The target is a HIRAN domain-containing protein from Psychrosphaera: MGTFFTKLVGVTHDCPNGTNRQRVIRKYVKAGQRVFLIREPENQFDPEAIAAWIVHKGFFKNTKYHIGYISSSISCDLSGEIDDGKRATAQVKNVTGGIGGQPFGVNIEVSTAFKK

The starting binder is a nanobody: EVQLLESGGGLVQAGDSLRLSCAASGRTSSIIDMGWFRQAPGKEREFVAAIHWSSGSTYYADSVKGRFTISRDNAKNTVYLQMNSLKPEDTAIYYCAADDFLDRYYRYDLDFYTYWGQGTQVTVSS

Computed backbone of the complex, before any changes:
């Protein structure tokens, strides 16, 4: 009901920690993995931006990777909902590409619900 | 890198108090939030308490609210968990966690915290 699918944008840019997003996606991103949606209201290019992050679990340290963004066609409405206190959750539906030199893509499932 | 070391666990009786400490070392200037999670035998790890480093704001799970108090010593880069009116249900391994991410929306979400300690056992006998 409050669930939809979308493909992340910006997946070919580097992660903020300098790590290549394509390598992170190839190595760590798989179906069912949790995606953390993070509002960037201070984003000078798009104050409605919603960043997509994953967390790779290590022994005593978890590493966060910024793997892309929600498309602006979606974040134009979803950003306001998150700012108004609705919870948005997401997980990886599947990873595409990686064949014949095609870059990897990430499809996610997004759900919204009242914050509790 | 940040390293976290918990201490202060032990065996106490129901109704007793206990104070846990978590000392942070390494690149501690990057810490935004610190907190405590716990894992009882046969249960999943759950949020207990957190403190936002710069504002000092505190956050608690409903099950411990009013009994537990989280605090910070800026000079020692240490957080404390004062646990009062302990119950057998509080028996668990208590883990310190710290996060260096600027976004605080996932404060009580164990999957989001970057750094973890080894844990300290708290056992509350009836």
């Amino acid at each position: 009901m409050g669930t939809f699918f979308t493909k992340l944008v910006g997946v070919t840019h580097d992660c903020p920690n300098g790590t290549n997003r394509q390598r992170v996606i190839r190595k760590y991103v798989k179906a069912g993995q949790r995606v953390f949606l993070i509002r960037e209201p201070e984003n000078q290019f798009d104050p409605e931006a919603i960043a997509a992050w994953i967390v790779h679990k290590g022994f005593f340290k978890n590493t966060k990777y910024h793997i892309g963004y929600i498309s602006s066609s979606i974040s134009c409405d979803l950003s306001g909902e998150i700012d108004d206190g609705k919870r948005a959750t997401a997980q990886v539906k599947n990873v595409t590409g990686g064949i014949g030199g095609q870059p990897f893509g990430v499809n996610i499932e997004v759900s919204t619900a009242f914050k509790k | 890198e940040v390293q976290l070391l918990e201490s202060g666990g032990g065996l106490v009786q129901a109704g007793d108090s206990l104070r846990l400490s978590c000392a942070a070392s390494g690149r501690t200037s990057s810490i935004i939030d610190m907190g405590w999670f716990r894992q009882a035998p046969g249960k999943e790890r759950e949020f207990v308490a957190a403190i936002h480093w710069s504002s000092g704001s505190t956050y608690y799970a409903d099950s411990v609210k009013g009994r537990f108090t989280i605090s910070r010593d800026n000079a020692k880069n240490t957080v404390y968990l004062q646990m009062n009116s302990l119950k057998p249900e509080d028996t668990a391994i208590y883990y310190c966690a710290a996060d260096d991410f600027l976004d605080r929306y996932y404060r009580y979400d164990l999957d989001f915290y970057t750094y973890w300690g080894q844990g300290t056992q708290v056992t509350v006998s009836s």

The site lies mostly on target strands, where hydrophobic Phe36, Ile38 and Trp53 are flanked by basic Arg34, Lys57 and Lys64 and a loop running from Phe60 to Asn62. The nanobody engages it mainly through CDR3, where every substitution below sits. Numbering is sequential along each chain, not an antibody scheme. Everything I call a structure or a binding effect is a computational prediction, not a measurement.

The first mutant has glutamate in place of Phe112, which rests against target Phe36, Ile38 and Lys64, and phenylalanine in place of Tyr115, which touches target Lys61. The pair is expected to weaken binding severely. No reliable pose emerges, plausibly because a charge suits that hydrophobic patch poorly.

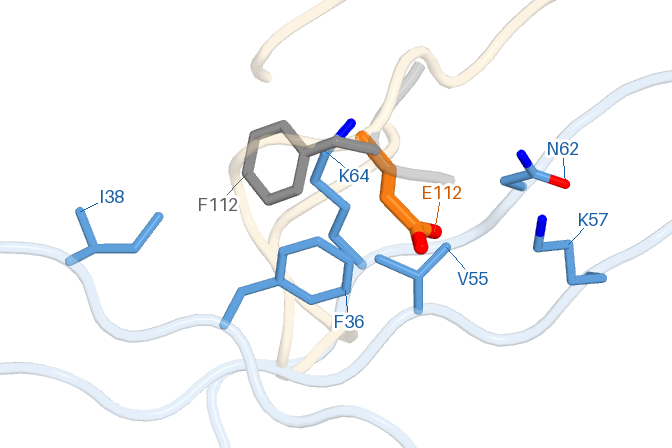
Glutamate in place of Phe112, overlaid on the earlier pose by target Phe36, Ile38 and Lys64, with the old side chain gray, the new orange and the target blue. Only one of the repeated predictions is pictured each time, with dashes for its possible hydrogen bonds; the text follows the consensus of the predictions, so the two can differ.

Next come tyrosine in place of Phe101, which contacts target Ile38, Trp53 and Lys64, and valine in place of Phe112 on the same patch. This binder is predicted to badly underperform the running best, still the starting design. Its placement is uncertain; valine may be too small, though the added hydroxyl could also matter.

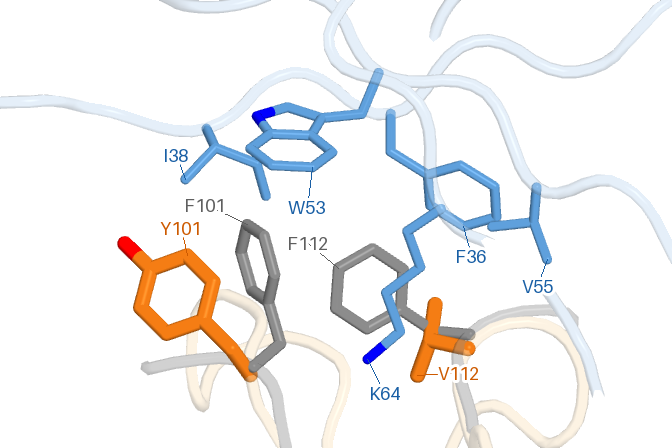
Valine in place of Phe112 and tyrosine in place of Phe101, with target Phe36, Ile38 and Trp53.

Now take arginine in place of Tyr105, which has no steady contact, and isoleucine in place of Tyr106, which lies against target Phe36 and Ile38 and hydrogen-bonds to the Leu37 backbone. The computed outcome against the running best is a large loss. There is no dependable pose, but isoleucine's side chain cannot hydrogen-bond, which may contribute.

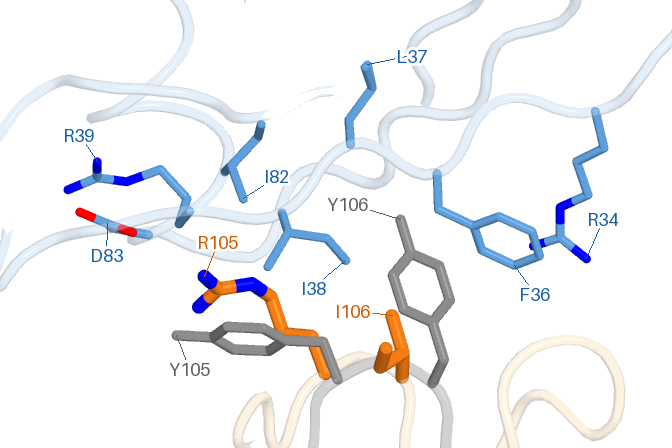
Isoleucine in place of Tyr106 and arginine in place of Tyr105, with target Phe36, Leu37 and Ile38.

Another mutant puts tyrosine in place of Asp109, salt-bridged to target Arg34, and threonine in place of Tyr113, whose backbone bonds to target Asn62. Carrying these, the modelled complex appears far less stable than the running best. The binder finds no convincing position, and I suspect the missing charge pair.

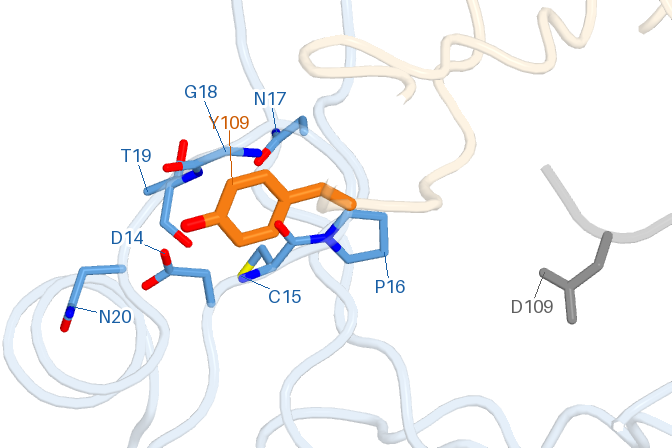
Tyrosine in place of Asp109, overlaid on the earlier pose, with target Asp14 through Asn20.

Consider tryptophan in place of Tyr105, phenylalanine in place of Tyr106, lysine in place of Phe112 and leucine in place of Tyr115. Tyr106 and Phe112 cover target Phe36 and Ile38, while Tyr115 meets target Lys61. If tested, this mutant is expected to come out far behind the running best. Its pose is unresolved, with lysine on the hydrophobic patch one possible cause.

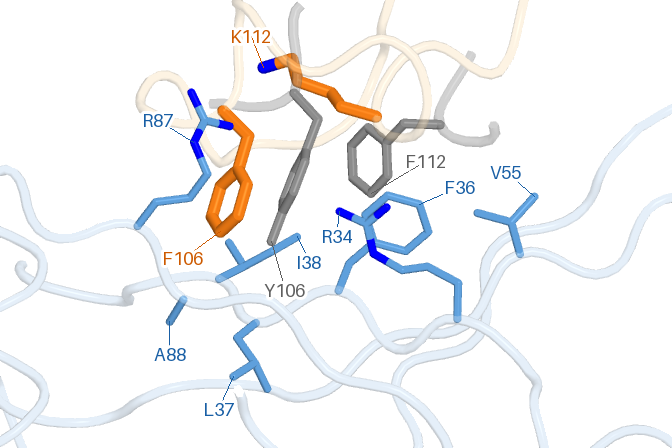
Phenylalanine in place of Tyr106 and lysine in place of Phe112, with target Phe36, Leu37 and Ile38.

Tryptophan in place of Tyr105 returns with glutamine in place of Tyr108, leucine in place of Phe112 and serine in place of Tyr115. Only the latter two old residues steadily touch the target, at the hydrophobic patch and Lys61. The set is expected to weaken binding sharply. Without a trustworthy pose, I can't apportion the blame.

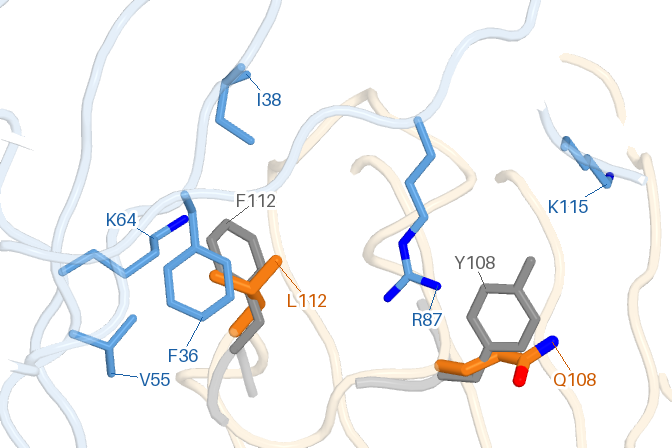
Leucine in place of Phe112 and glutamine in place of Tyr108, with target Phe36, Ile38 and Lys64.

Next are glutamine in place of Asp103 and isoleucine in place of Phe112, where both old residues touch target Ile38. The binder is predicted to underperform the running best. Gln103 keeps that contact, while Ile112 loses it but holds target Phe36 and Lys64. A smaller hydrophobe probably covers too little of the patch.

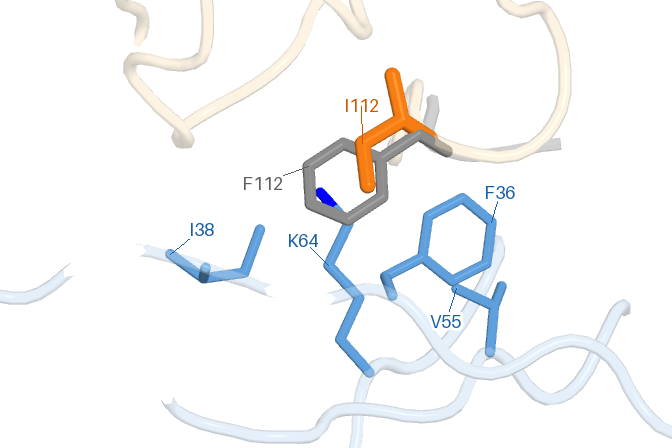
Isoleucine in place of Phe112, with target Phe36, Ile38, Val55 and Lys64.

Try lysine in place of Tyr106, the ring on target Phe36 and Ile38, and serine in place of Asp109, the partner of target Arg34. Relative to the running best, the predicted outcome is a heavy loss. No clear binding mode results. Removing an acid and adding a base likely suits this basic site poorly.

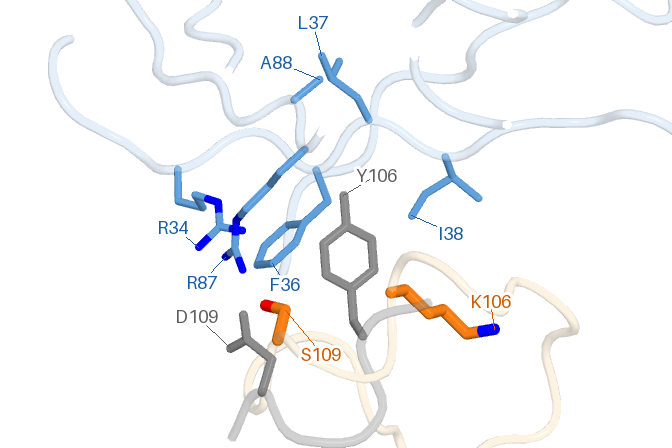
Lysine in place of Tyr106 and serine in place of Asp109, with target Arg34, Phe36 and Ile38.

Then comes asparagine in place of Asp103, against target Ile38, with phenylalanine in place of Asp111, salt-bridged to target Arg34 and Lys57. With these, the computed complex appears less stable than the running best. Asn103 keeps its contact and Phe111 leans on target Phe36 and Lys57, which apparently doesn't repay the lost salt bridges. Framework Trp116 also loses its backbone bond to target Phe60.

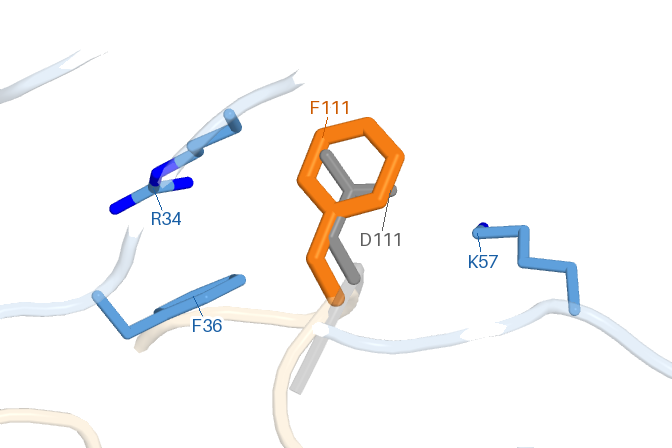
Phenylalanine in place of Asp111, with target Arg34, Phe36 and Lys57.

Now take asparagine in place of Asp99, salt-bridged to target Lys64, and tryptophan in place of Phe112, on target Phe36, Ile38 and Lys64. If tested, this mutant is predicted to come out ahead, and it becomes the running best. Trp112 keeps the old contacts and also reaches target Trp53 and Val55. Asn99 hydrogen-bonds to target Lys64, while binder Asp100 takes over the salt bridge. The larger ring probably fills the patch better, though neither substitution is tried alone.

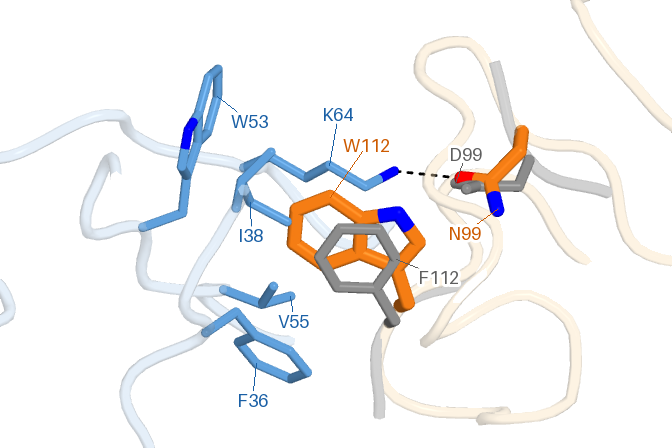
Tryptophan in place of Phe112 and asparagine in place of Asp99, with target Phe36, Trp53, Val55 and Lys64.

On that background come leucine in place of Tyr106, which bonds to the target's Leu37 backbone, and histidine in place of Tyr115, against target Lys61. These are expected to weaken binding greatly. Leu106 still touches target Phe36 and Ile38 but lacks the hydrogen bond, and His115 makes no lasting contact. Hydrophobic contact alone may be insufficient at 106.

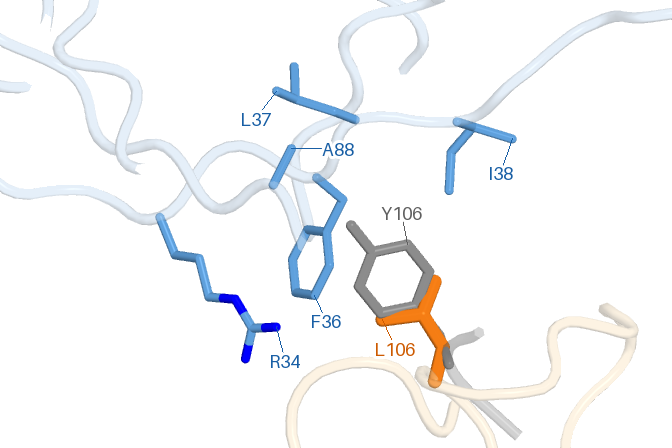
Leucine in place of Tyr106, with target Phe36, Leu37 and Ile38.

The next mutant has methionine in place of Phe101, glutamine in place of Tyr105, glycine in place of Tyr108 and tryptophan in place of Tyr113. In the running best, Phe101 touches target Ile38, Trp53 and Lys64, Tyr105 now engages target Ile82, Tyr108 is free, and Tyr113's backbone bonds to target Asn62. The binder is predicted to outperform the running best, so all four carry forward. Met101 gives up target Ile38, Gln105 bonds to the target's Leu37 backbone, Gly108 stays free, and Trp113 keeps the backbone bond. The new bond to the strand may help, but its share can't be separated.

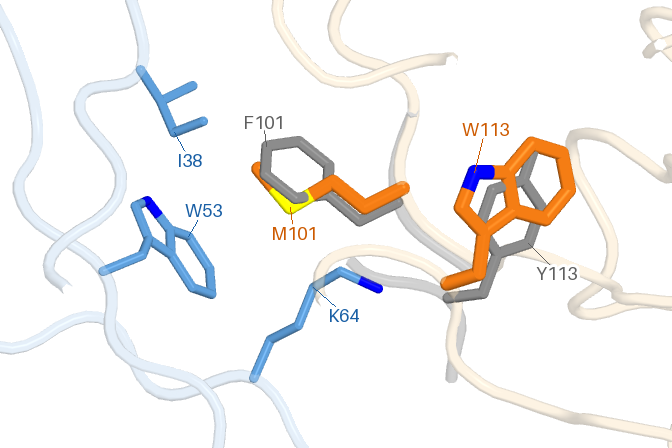
Methionine in place of Phe101 and tryptophan in place of Tyr113, with target Ile38, Trp53 and Lys64.

Consider threonine in place of Tyr106, tyrosine in place of Asp111, isoleucine in place of Thr114 and phenylalanine in place of Tyr115. Tyr106 holds the target strand around Leu37, Asp111 pairs with target Arg34 and Lys57, and the other two touch target Lys61, with Thr114 also bonding to Asn62 and Lys64. Against the running best, the computed outcome is a large loss. No credible pose remains, perhaps because so much polar anchoring goes at once.

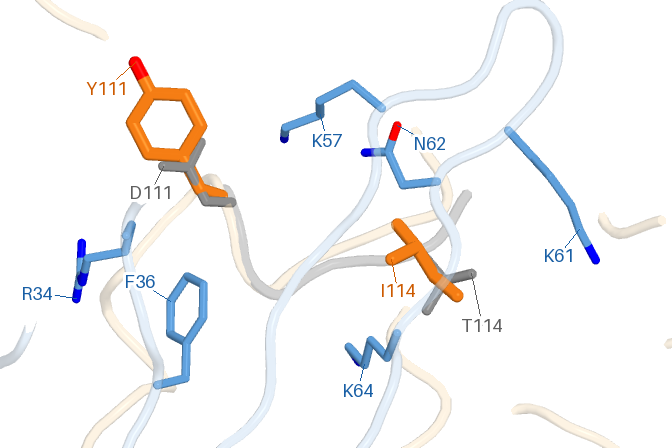
Tyrosine in place of Asp111 and isoleucine in place of Thr114, with target Arg34, Lys57, Lys61 and Lys64.

Another combines valine in place of Arg104, arginine in place of Tyr106, arginine in place of Leu110 and asparagine in place of Thr114. Arg104 is free, Leu110 grazes target Asn62, and Tyr106 and Thr114 sit as just described. Carrying these, the modelled complex appears less stable than the running best. Arg106 preserves tyrosine's contacts but brings positive charge near target Arg34, and Asn114 keeps the hydrogen bonds but leaves target Lys61. Repulsion and lost packing could both contribute.

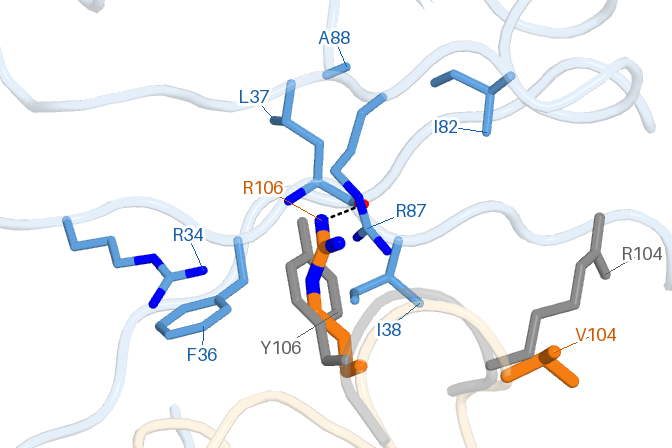
Arginine in place of Tyr106 and valine in place of Arg104, with target Arg34, Phe36 and Leu37.

Try threonine in place of Asp100, the partner of target Lys64, and asparagine in place of Tyr106, on target Phe36, Leu37 and Ile38. If tested, the pair is expected to fall far behind the running best. Thr100 only brushes target Lys64. Asn106 touches target Phe36 and bonds to Arg34, which loses its salt bridge to binder Asp111. Poorer charge pairing and strand coverage are the likely costs.

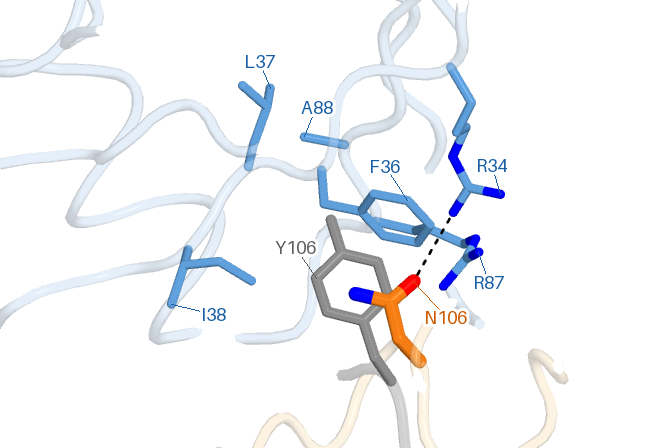
Asparagine in place of Tyr106, with target Arg34, Phe36, Leu37 and Ile38.

Next are serine in place of Asp103, against target Ile38, and asparagine in place of Asp109, paired with target Arg34. These are expected to weaken binding drastically. The binder can't be placed reliably. Asparagine keeps roughly aspartate's shape, so lost charge is a reasonable suspect, at either position.

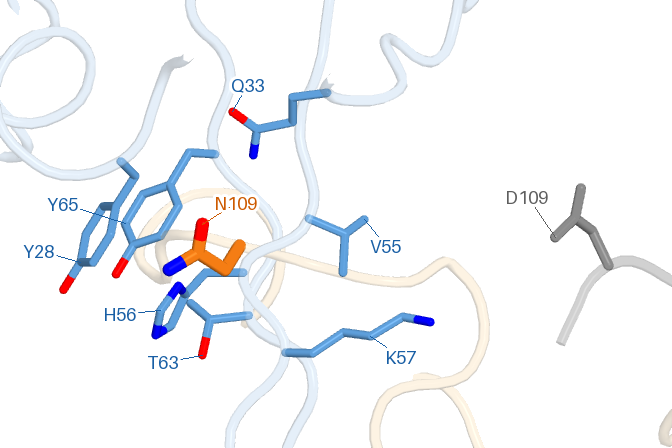
Asparagine in place of Asp109, overlaid on the earlier pose, with target Val55, His56 and Lys57.

Now take serine in place of Leu102, which has no steady contact, and proline in place of Leu110, which skims target Asn62. The binder is predicted to outperform the running best, and both are kept. Ser102 stays free and Pro110 still only skims the target, so their contacts don't explain the gain. Proline might stiffen the loop, but that is a guess.

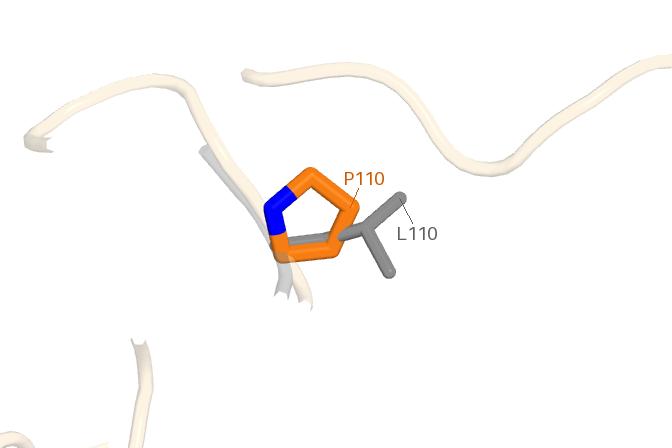
Proline in place of Leu110, with no target residue near enough to draw.

That mutant is the overall best, predicted to bind far better than the start: EVQLLESGGGLVQAGDSLRLSCAASGRTSSIIDMGWFRQAPGKEREFVAAIHWSSGSTYYADSVKGRFTISRDNAKNTVYLQMNSLKPEDTAIYYCAANDMSDRQYRGDPDWWTYWGQGTQVTVSS

Its accumulated substitutions give it Asn99, Met101, Ser102, Gln105, Gly108, Pro110, Trp112 and Trp113.

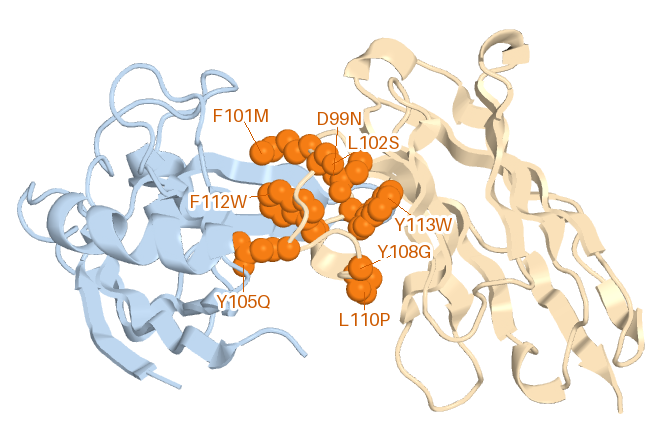
The whole final complex, target pale blue and binder pale orange, with side chains that differ from the start as orange spheres.

Every mutant changes several residues, so the lessons for single positions are inferences. The predictions favor a large aromatic at binder position 112, with tryptophan spanning target Phe36, Ile38, Trp53, Val55 and Lys64, supported by a hydrophobic side chain at 101. They favor tyrosine at 106, which combines ring packing with a bond to the target's Leu37 backbone, where glutamine at 105 can join it.

Around that core, they favor acids at binder positions 100, 109 and 111, facing target Lys64, Arg34 and Lys57. Thr114 and Tyr115 hold the target loop, while 113 bonds through its backbone and accepts tryptophan. The things to avoid, by these predictions, are smaller or charged residues at 112, replacing Tyr106, adding positive charge near target Arg34, and removing a salt-bridging acid when no neighbor can take over.